A phenylalanine on one of the target's helices, with leucines for neighbours, marks the binding site on this bacterial ArsR family transcriptional regulator. The binder is a helical miniprotein of 92 residues. All the structures and binding effects described here come from computation, and none has been measured.

Target: MHRPDEITRICRALAVETRMRILGHLRGGALCVGALAARLNVTQSAVSQHLRILRDAGLVSPDRRGYFIHYRLNEKALLDCAEVFRRKLLGFAKSAHNDATEKGGEKPCARRKASARSRRI

Starting binder: NSAGIKLSEDDDILIDAVLKYYGRKNILEALFMTEEDDEHDFRVAVLGRINLLLVFGGMEKEFREALRKAGQSEEKIDKIINAQLSAYNSAQ

That phenylalanine is the target's F85. Each mutant carries one swap in the binder and is compared with the baseline, the best design up to that point.

Q: Is A45V likely to strengthen binding?

A: Yes, likely. In the binder's third helix, A45 only grazes the target's C11, whereas valine rests against T8, C11 and R12, probably filling space that a methyl group leaves empty. The binder's D41 also gains a salt bridge to the target's R12, though some second-helix contacts fall away. A45V joins the baseline.

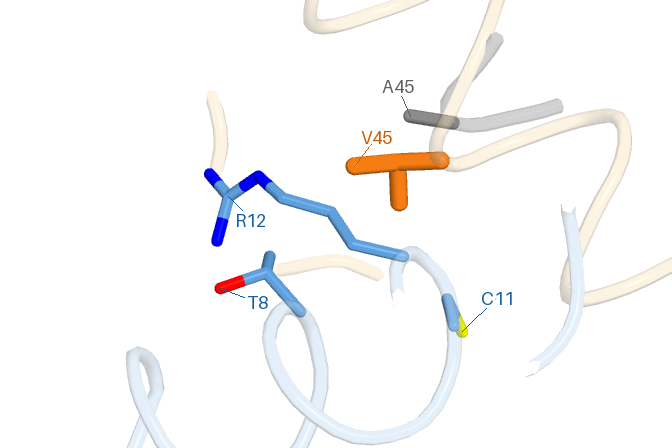
A45V beside the target's T8, C11 and R12, with the old side chain gray, the new one orange and target residues blue. Throughout, dashed lines are the polar contacts of just the one model drawn; the text follows the consensus of the predictions, so the two can differ.

Q: Could D41E weaken the interaction with the target?

A: Yes, it likely weakens it. Glutamate keeps this third-helix salt bridge to the target's R12, but the binder's V44 and V45 lose touch with that arginine. The longer side chain may hold R12 away from the valines. D41 stays.

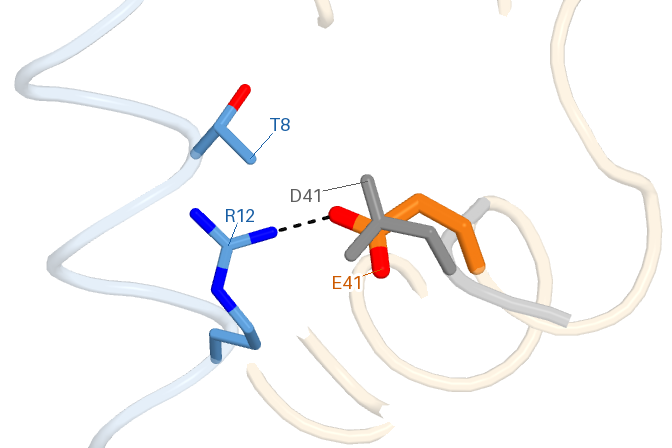
D41E with the target's T8 and R12.

Q: Is the Y88V mutant predicted to bind less well than the baseline?

A: Yes, far less well. In the binder's fifth helix, Y88 lies against the target's L23, G24 and R27, and hydrogen-bonds to R27 through its backbone. Valine meets M20 and G24 but loses L23 and R27, suggesting it is too short to replace the ring. Y88 stays.

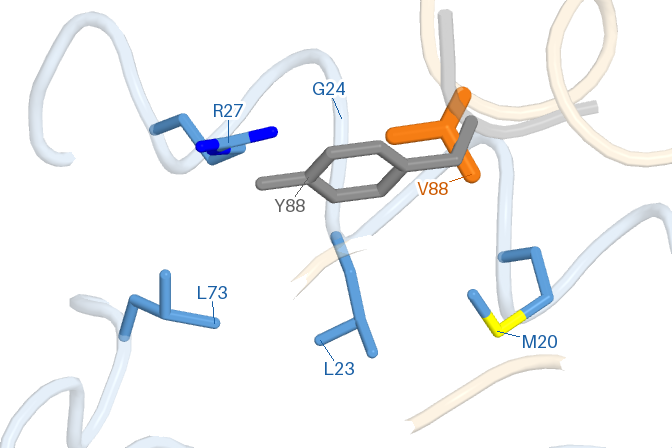
Y88V among the target's M20, L23, G24 and R27.

Q: Compared with the baseline, does L47Y improve predicted binding?

A: No, it is on a par. L47, in the binder's third helix, skims the target's A15. Tyrosine makes fuller contact there, while the binder's V44 loses the target's R12. The ring seems to fit without adding much, and the swap is not kept.

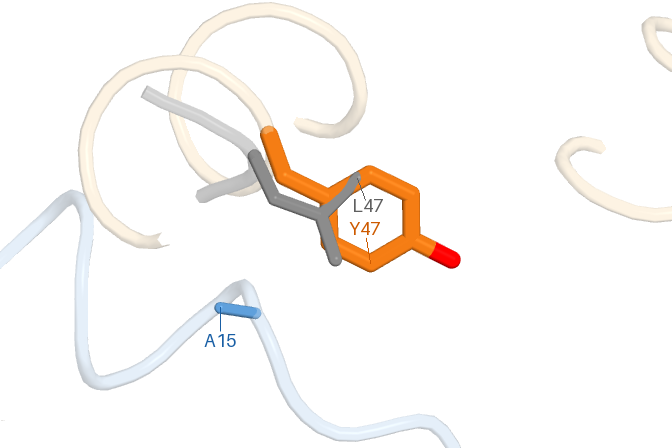
L47Y next to the target's A15.

Q: Is L52R likely to strengthen binding?

A: No, it probably weakens it greatly. L52 projects from the binder's third helix into a pocket formed by the target's L14, L78, C81, A82 and F85. Arginine retains only A82, and the binder's V55 and F56 also lose contacts. A charged group is presumably costly in such oily surroundings. L52 stays.

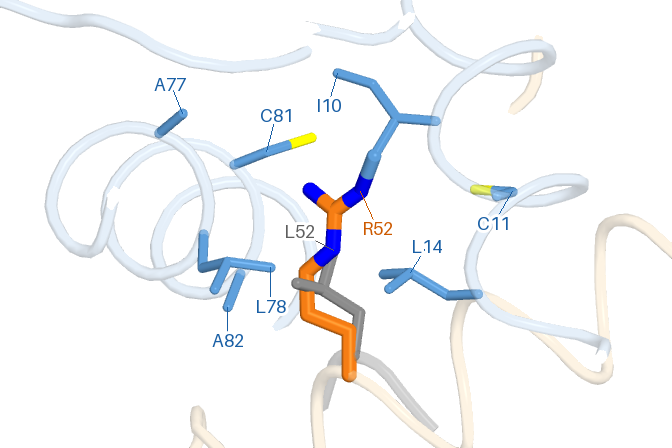
L52R with target residues including L14, L78, C81 and A82.

Q: Could G48L weaken the interaction?

A: Yes, it likely weakens it a great deal. G48, on the binder's third helix, brushes the target's C11, L14 and A15. Leucine meets A15, V16, E17 and M20, but the binder shifts and its D41 loses the salt bridge to the target's R12. Glycine's lack of a side chain probably lets the helix sit close, and it is retained.

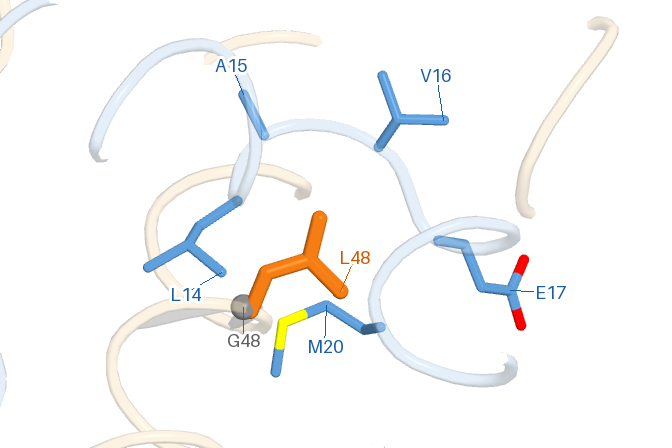
G48L near the target's L14, A15, V16, E17 and M20, with the old binder laid onto the new pose.

Q: Is the F56Y mutant expected to bind less well than the baseline?

A: No, about as well. Either ring at this third-helix position leans on the target's L78 and L79, so the added hydroxyl appears to matter little. Elsewhere, the binder's N89 loses its backbone hydrogen bond to the target's R27. The baseline keeps F56.

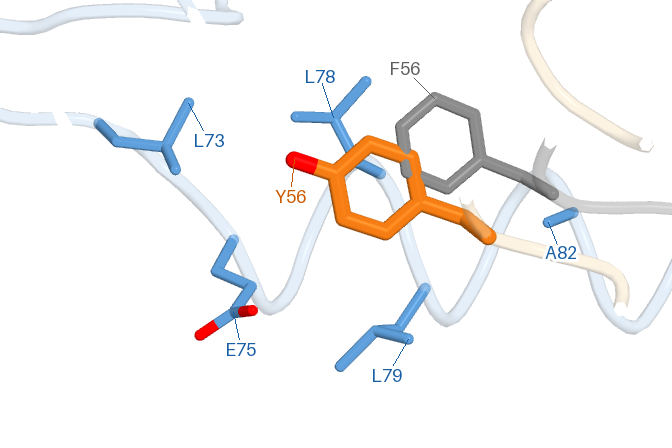
F56Y with target residues including L78 and L79.

Q: Does Y88K have better predicted binding than the baseline?

A: No, it declines sharply. Lysine gives up the tyrosine's contacts with the target's L23, G24 and R27 and hardly reaches H25. The binder shifts, losing the salt bridge to the target's R12. Together with the valine mutant, this suggests a need for a broad ring, and a positive charge near R27 may add to the cost. Y88 remains.

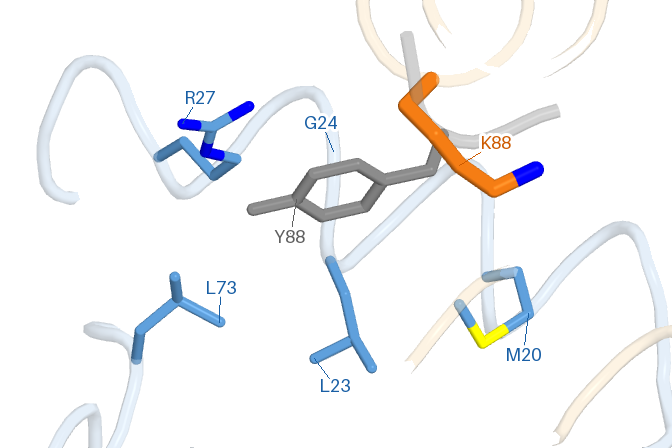
Y88K with the target's M20, L23, G24 and R27.

Q: Is A87K likely to strengthen binding?

A: No, it probably weakens it greatly. A87, in the binder's fifth helix, lightly touches the target's E17, M20 and R21. Lysine settles against E17, an appealing pairing of charges, but no salt bridge appears, and the binder's N89 loses its backbone bond to the target's R27. The long side chain may crowd this spot. A87 stays.

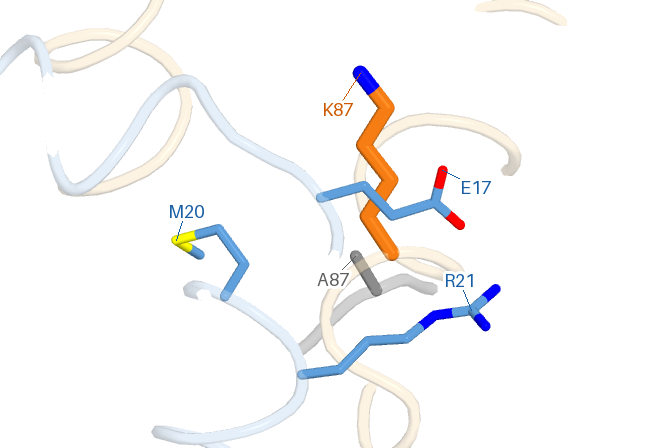
A87K facing the target's E17, M20 and R21.

Q: Could V45I weaken the interaction?

A: Unlikely; it should stay similar. Isoleucine covers the same target residues as valine, T8, C11 and R12. Its extra carbon apparently finds nothing more to do, so the baseline keeps valine.

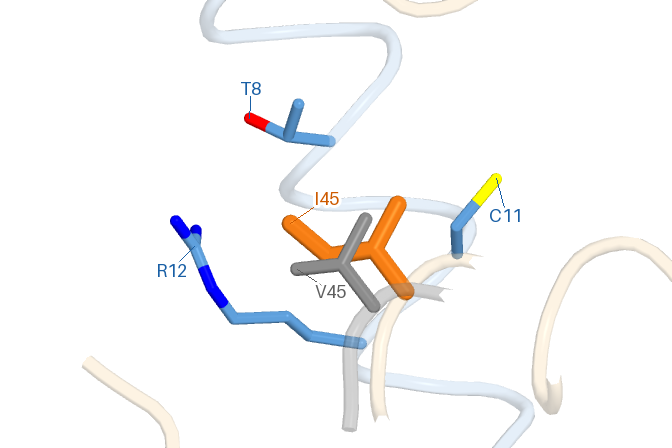
V45I beside the target's T8, C11 and R12.

Q: Is the A87E mutant predicted to bind less well than the baseline?

A: Yes, much less well. Of the target residues near the alanine, glutamate skims only R21, and the backbone bond from the binder's N89 to the target's R27 disappears. F56Y loses that bond at no evident cost, so the contacts do not fully explain the drop. Since both charges fare badly at position 87, size or burial of charge is a likelier cause than sign. Alanine remains.

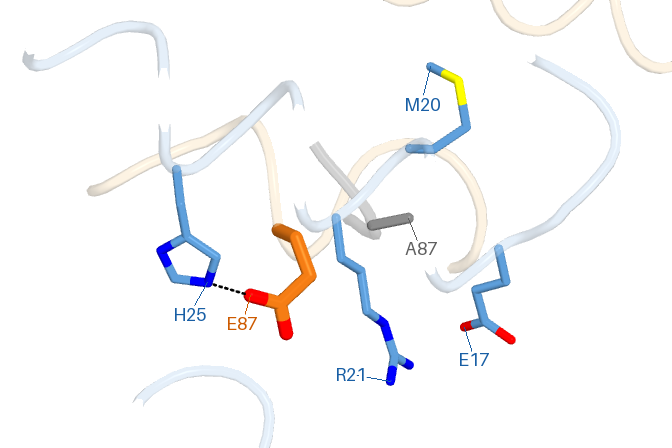
A87E near the target's E17, M20, R21 and H25.

Q: Compared with the baseline, does M33F improve predicted binding?

A: No, it is roughly level. From a binder loop, M33 just reaches the target's T8. Phenylalanine sits more firmly against it, and the binder's A91 gains a backbone hydrogen bond to the target's R27. These additions seem too peripheral to matter, and M33 stays.

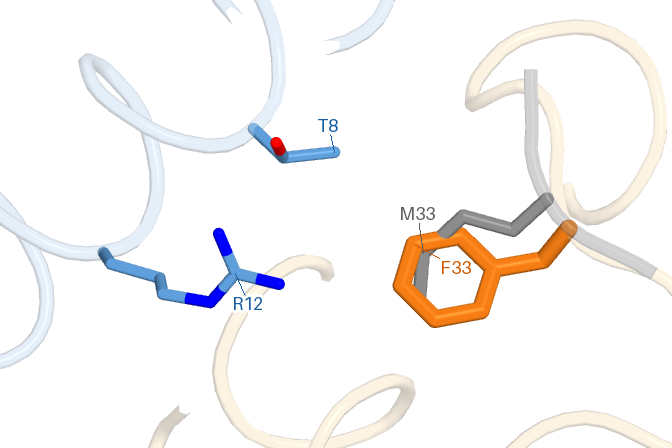
M33F with the target's T8 and R12.

Q: Is R49M likely to strengthen binding?

A: Yes, likely. R49, in the binder's third helix, lies against the target's F85. Methionine keeps that contact and extends to L89, while the binder's L31 also meets F85. A flexible, uncharged chain probably suits this hydrophobic patch better than arginine, particularly with the target's K88 nearby. The baseline becomes A45V+R49M.

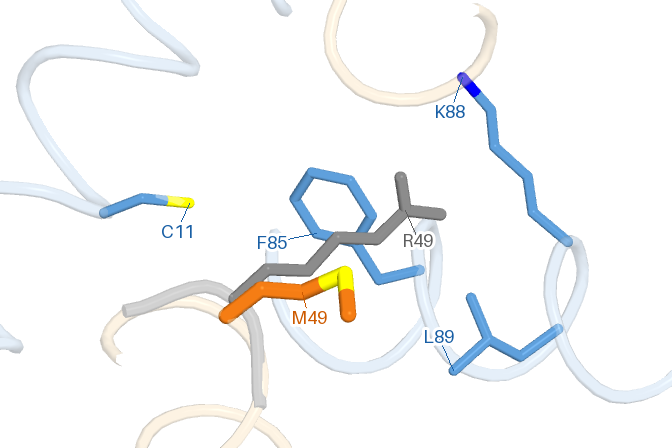
R49M among the target's C11, F85, K88 and L89.

Q: Could I27Y weaken the interaction?

A: Yes, it likely weakens it. In the binder's second helix, I27 touches the target's L89 and F92. Tyrosine keeps only F92, and despite some gains elsewhere, the binder's Y22 loses L89 while its N26 and A30 lose F92. The larger ring may disturb how these residues fit together. I27 stays.

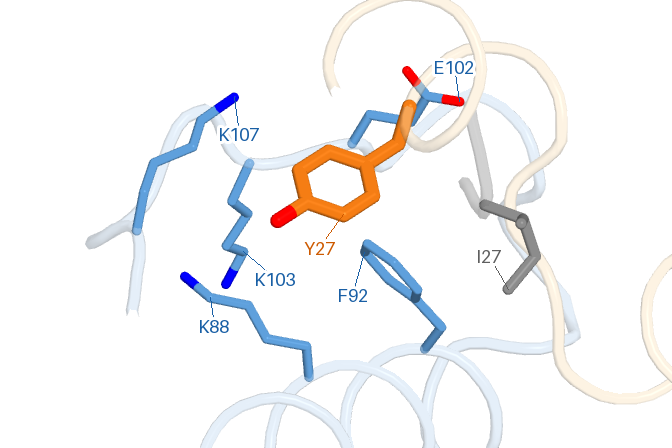
I27Y with target residues including K88 and F92, the old binder laid onto the new pose.

Q: Is the G48F mutant expected to bind less well than the baseline?

A: Yes, far less well. Where glycine makes only glancing contact, phenylalanine presses on the target's L14 and M20. The binder's N51 loses its hydrogen bond to the L14 backbone, and its M33 and V45 leave the target's T8. As with leucine, bulk probably prevents the helix from seating closely. G48 remains.

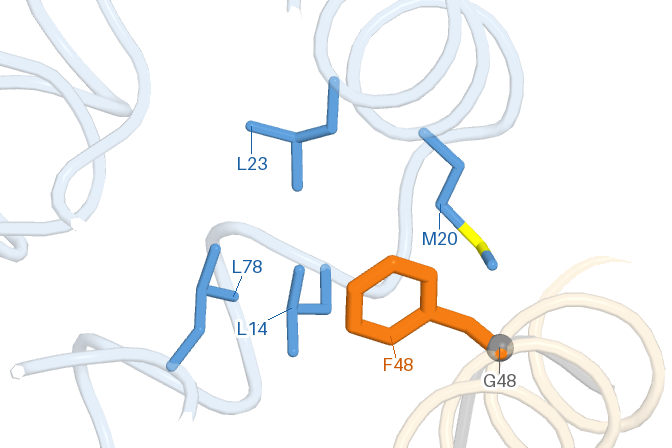
G48F among the target's L14, M20, L23 and L78.

Q: Does V45Y have better predicted binding than the baseline?

A: No, it is comparable. Tyrosine meets the target's T8, C11 and R12 just as valine does, though the binder's D41 loses its salt bridge and its M33 loses T8. Position 45 seems to reward something larger than alanine, with no further benefit beyond valine, which is kept.

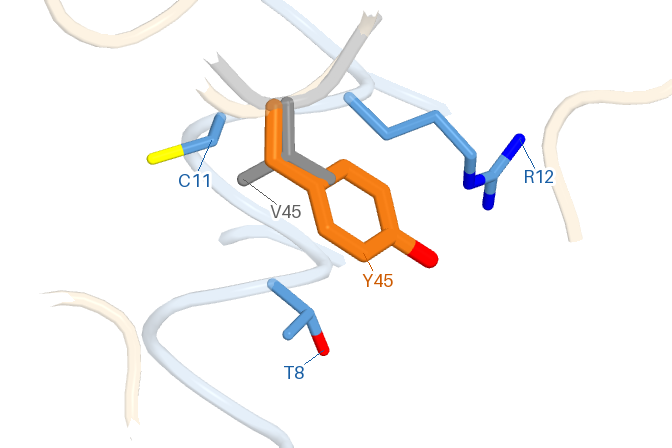
V45Y beside the target's T8, C11 and R12.

Q: Is E62T likely to strengthen binding?

A: No, it is probably neutral. E62, in the binder's fourth helix, only grazes the target's L90, and threonine has no lasting contact with the target. This edge position appears to contribute little, and the swap is not adopted.

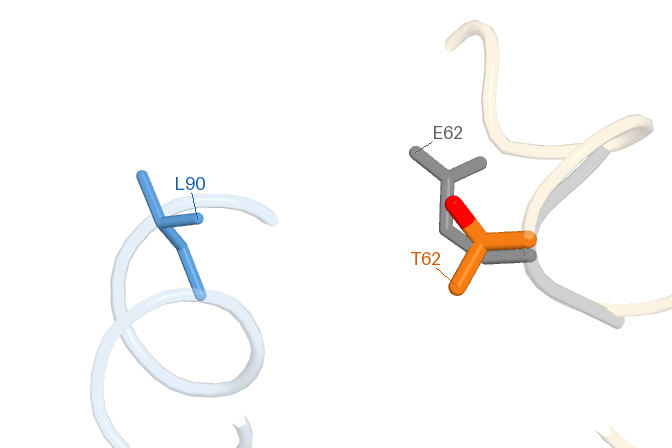
E62T near the target's L90.

The best design overall is A45V+R49M, which is predicted to bind far better than the starting binder, with a confidently modelled interface.

Final binder: NSAGIKLSEDDDILIDAVLKYYGRKNILEALFMTEEDDEHDFRVVVLGMINLLLVFGGMEKEFREALRKAGQSEEKIDKIINAQLSAYNSAQ

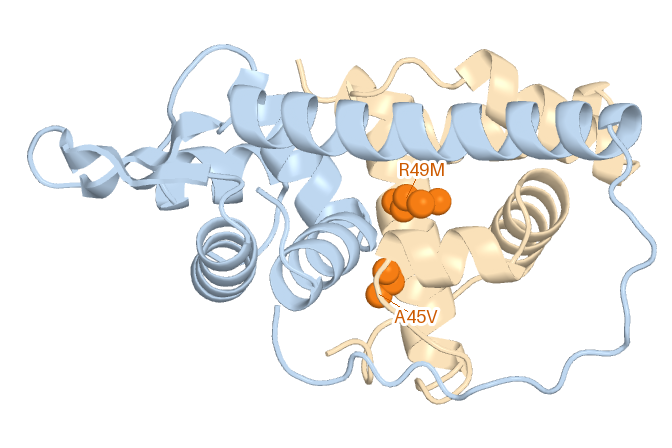
The final complex, with the target pale blue, the binder pale orange and the side chains that differ from the start as orange spheres.

The predictions favor a binder whose third helix lays uncharged, hydrophobic side chains against this target. That means leucine at binder position 52 for the pocket between the target's L14 and F85, methionine at 49 for F85 and L89, and phenylalanine or tyrosine at 56 for L78 and L79. Valine at 45 is enough to cover the target's T8, C11 and R12, and aspartate at 41 is preferred to glutamate as the partner for R12. On the flanks, the models favor the binder's I27 against the target's L89 and F92, and its Y88 ring across L23, G24 and R27.

They disfavor bulk in place of the binder's G48, long charged side chains in place of A87, arginine at 49 or 52, tyrosine at 27, and valine or lysine at 88. The swaps tried at binder positions 33, 47 and 62 make little predicted difference, so an added contact is not in itself a sign of a better design.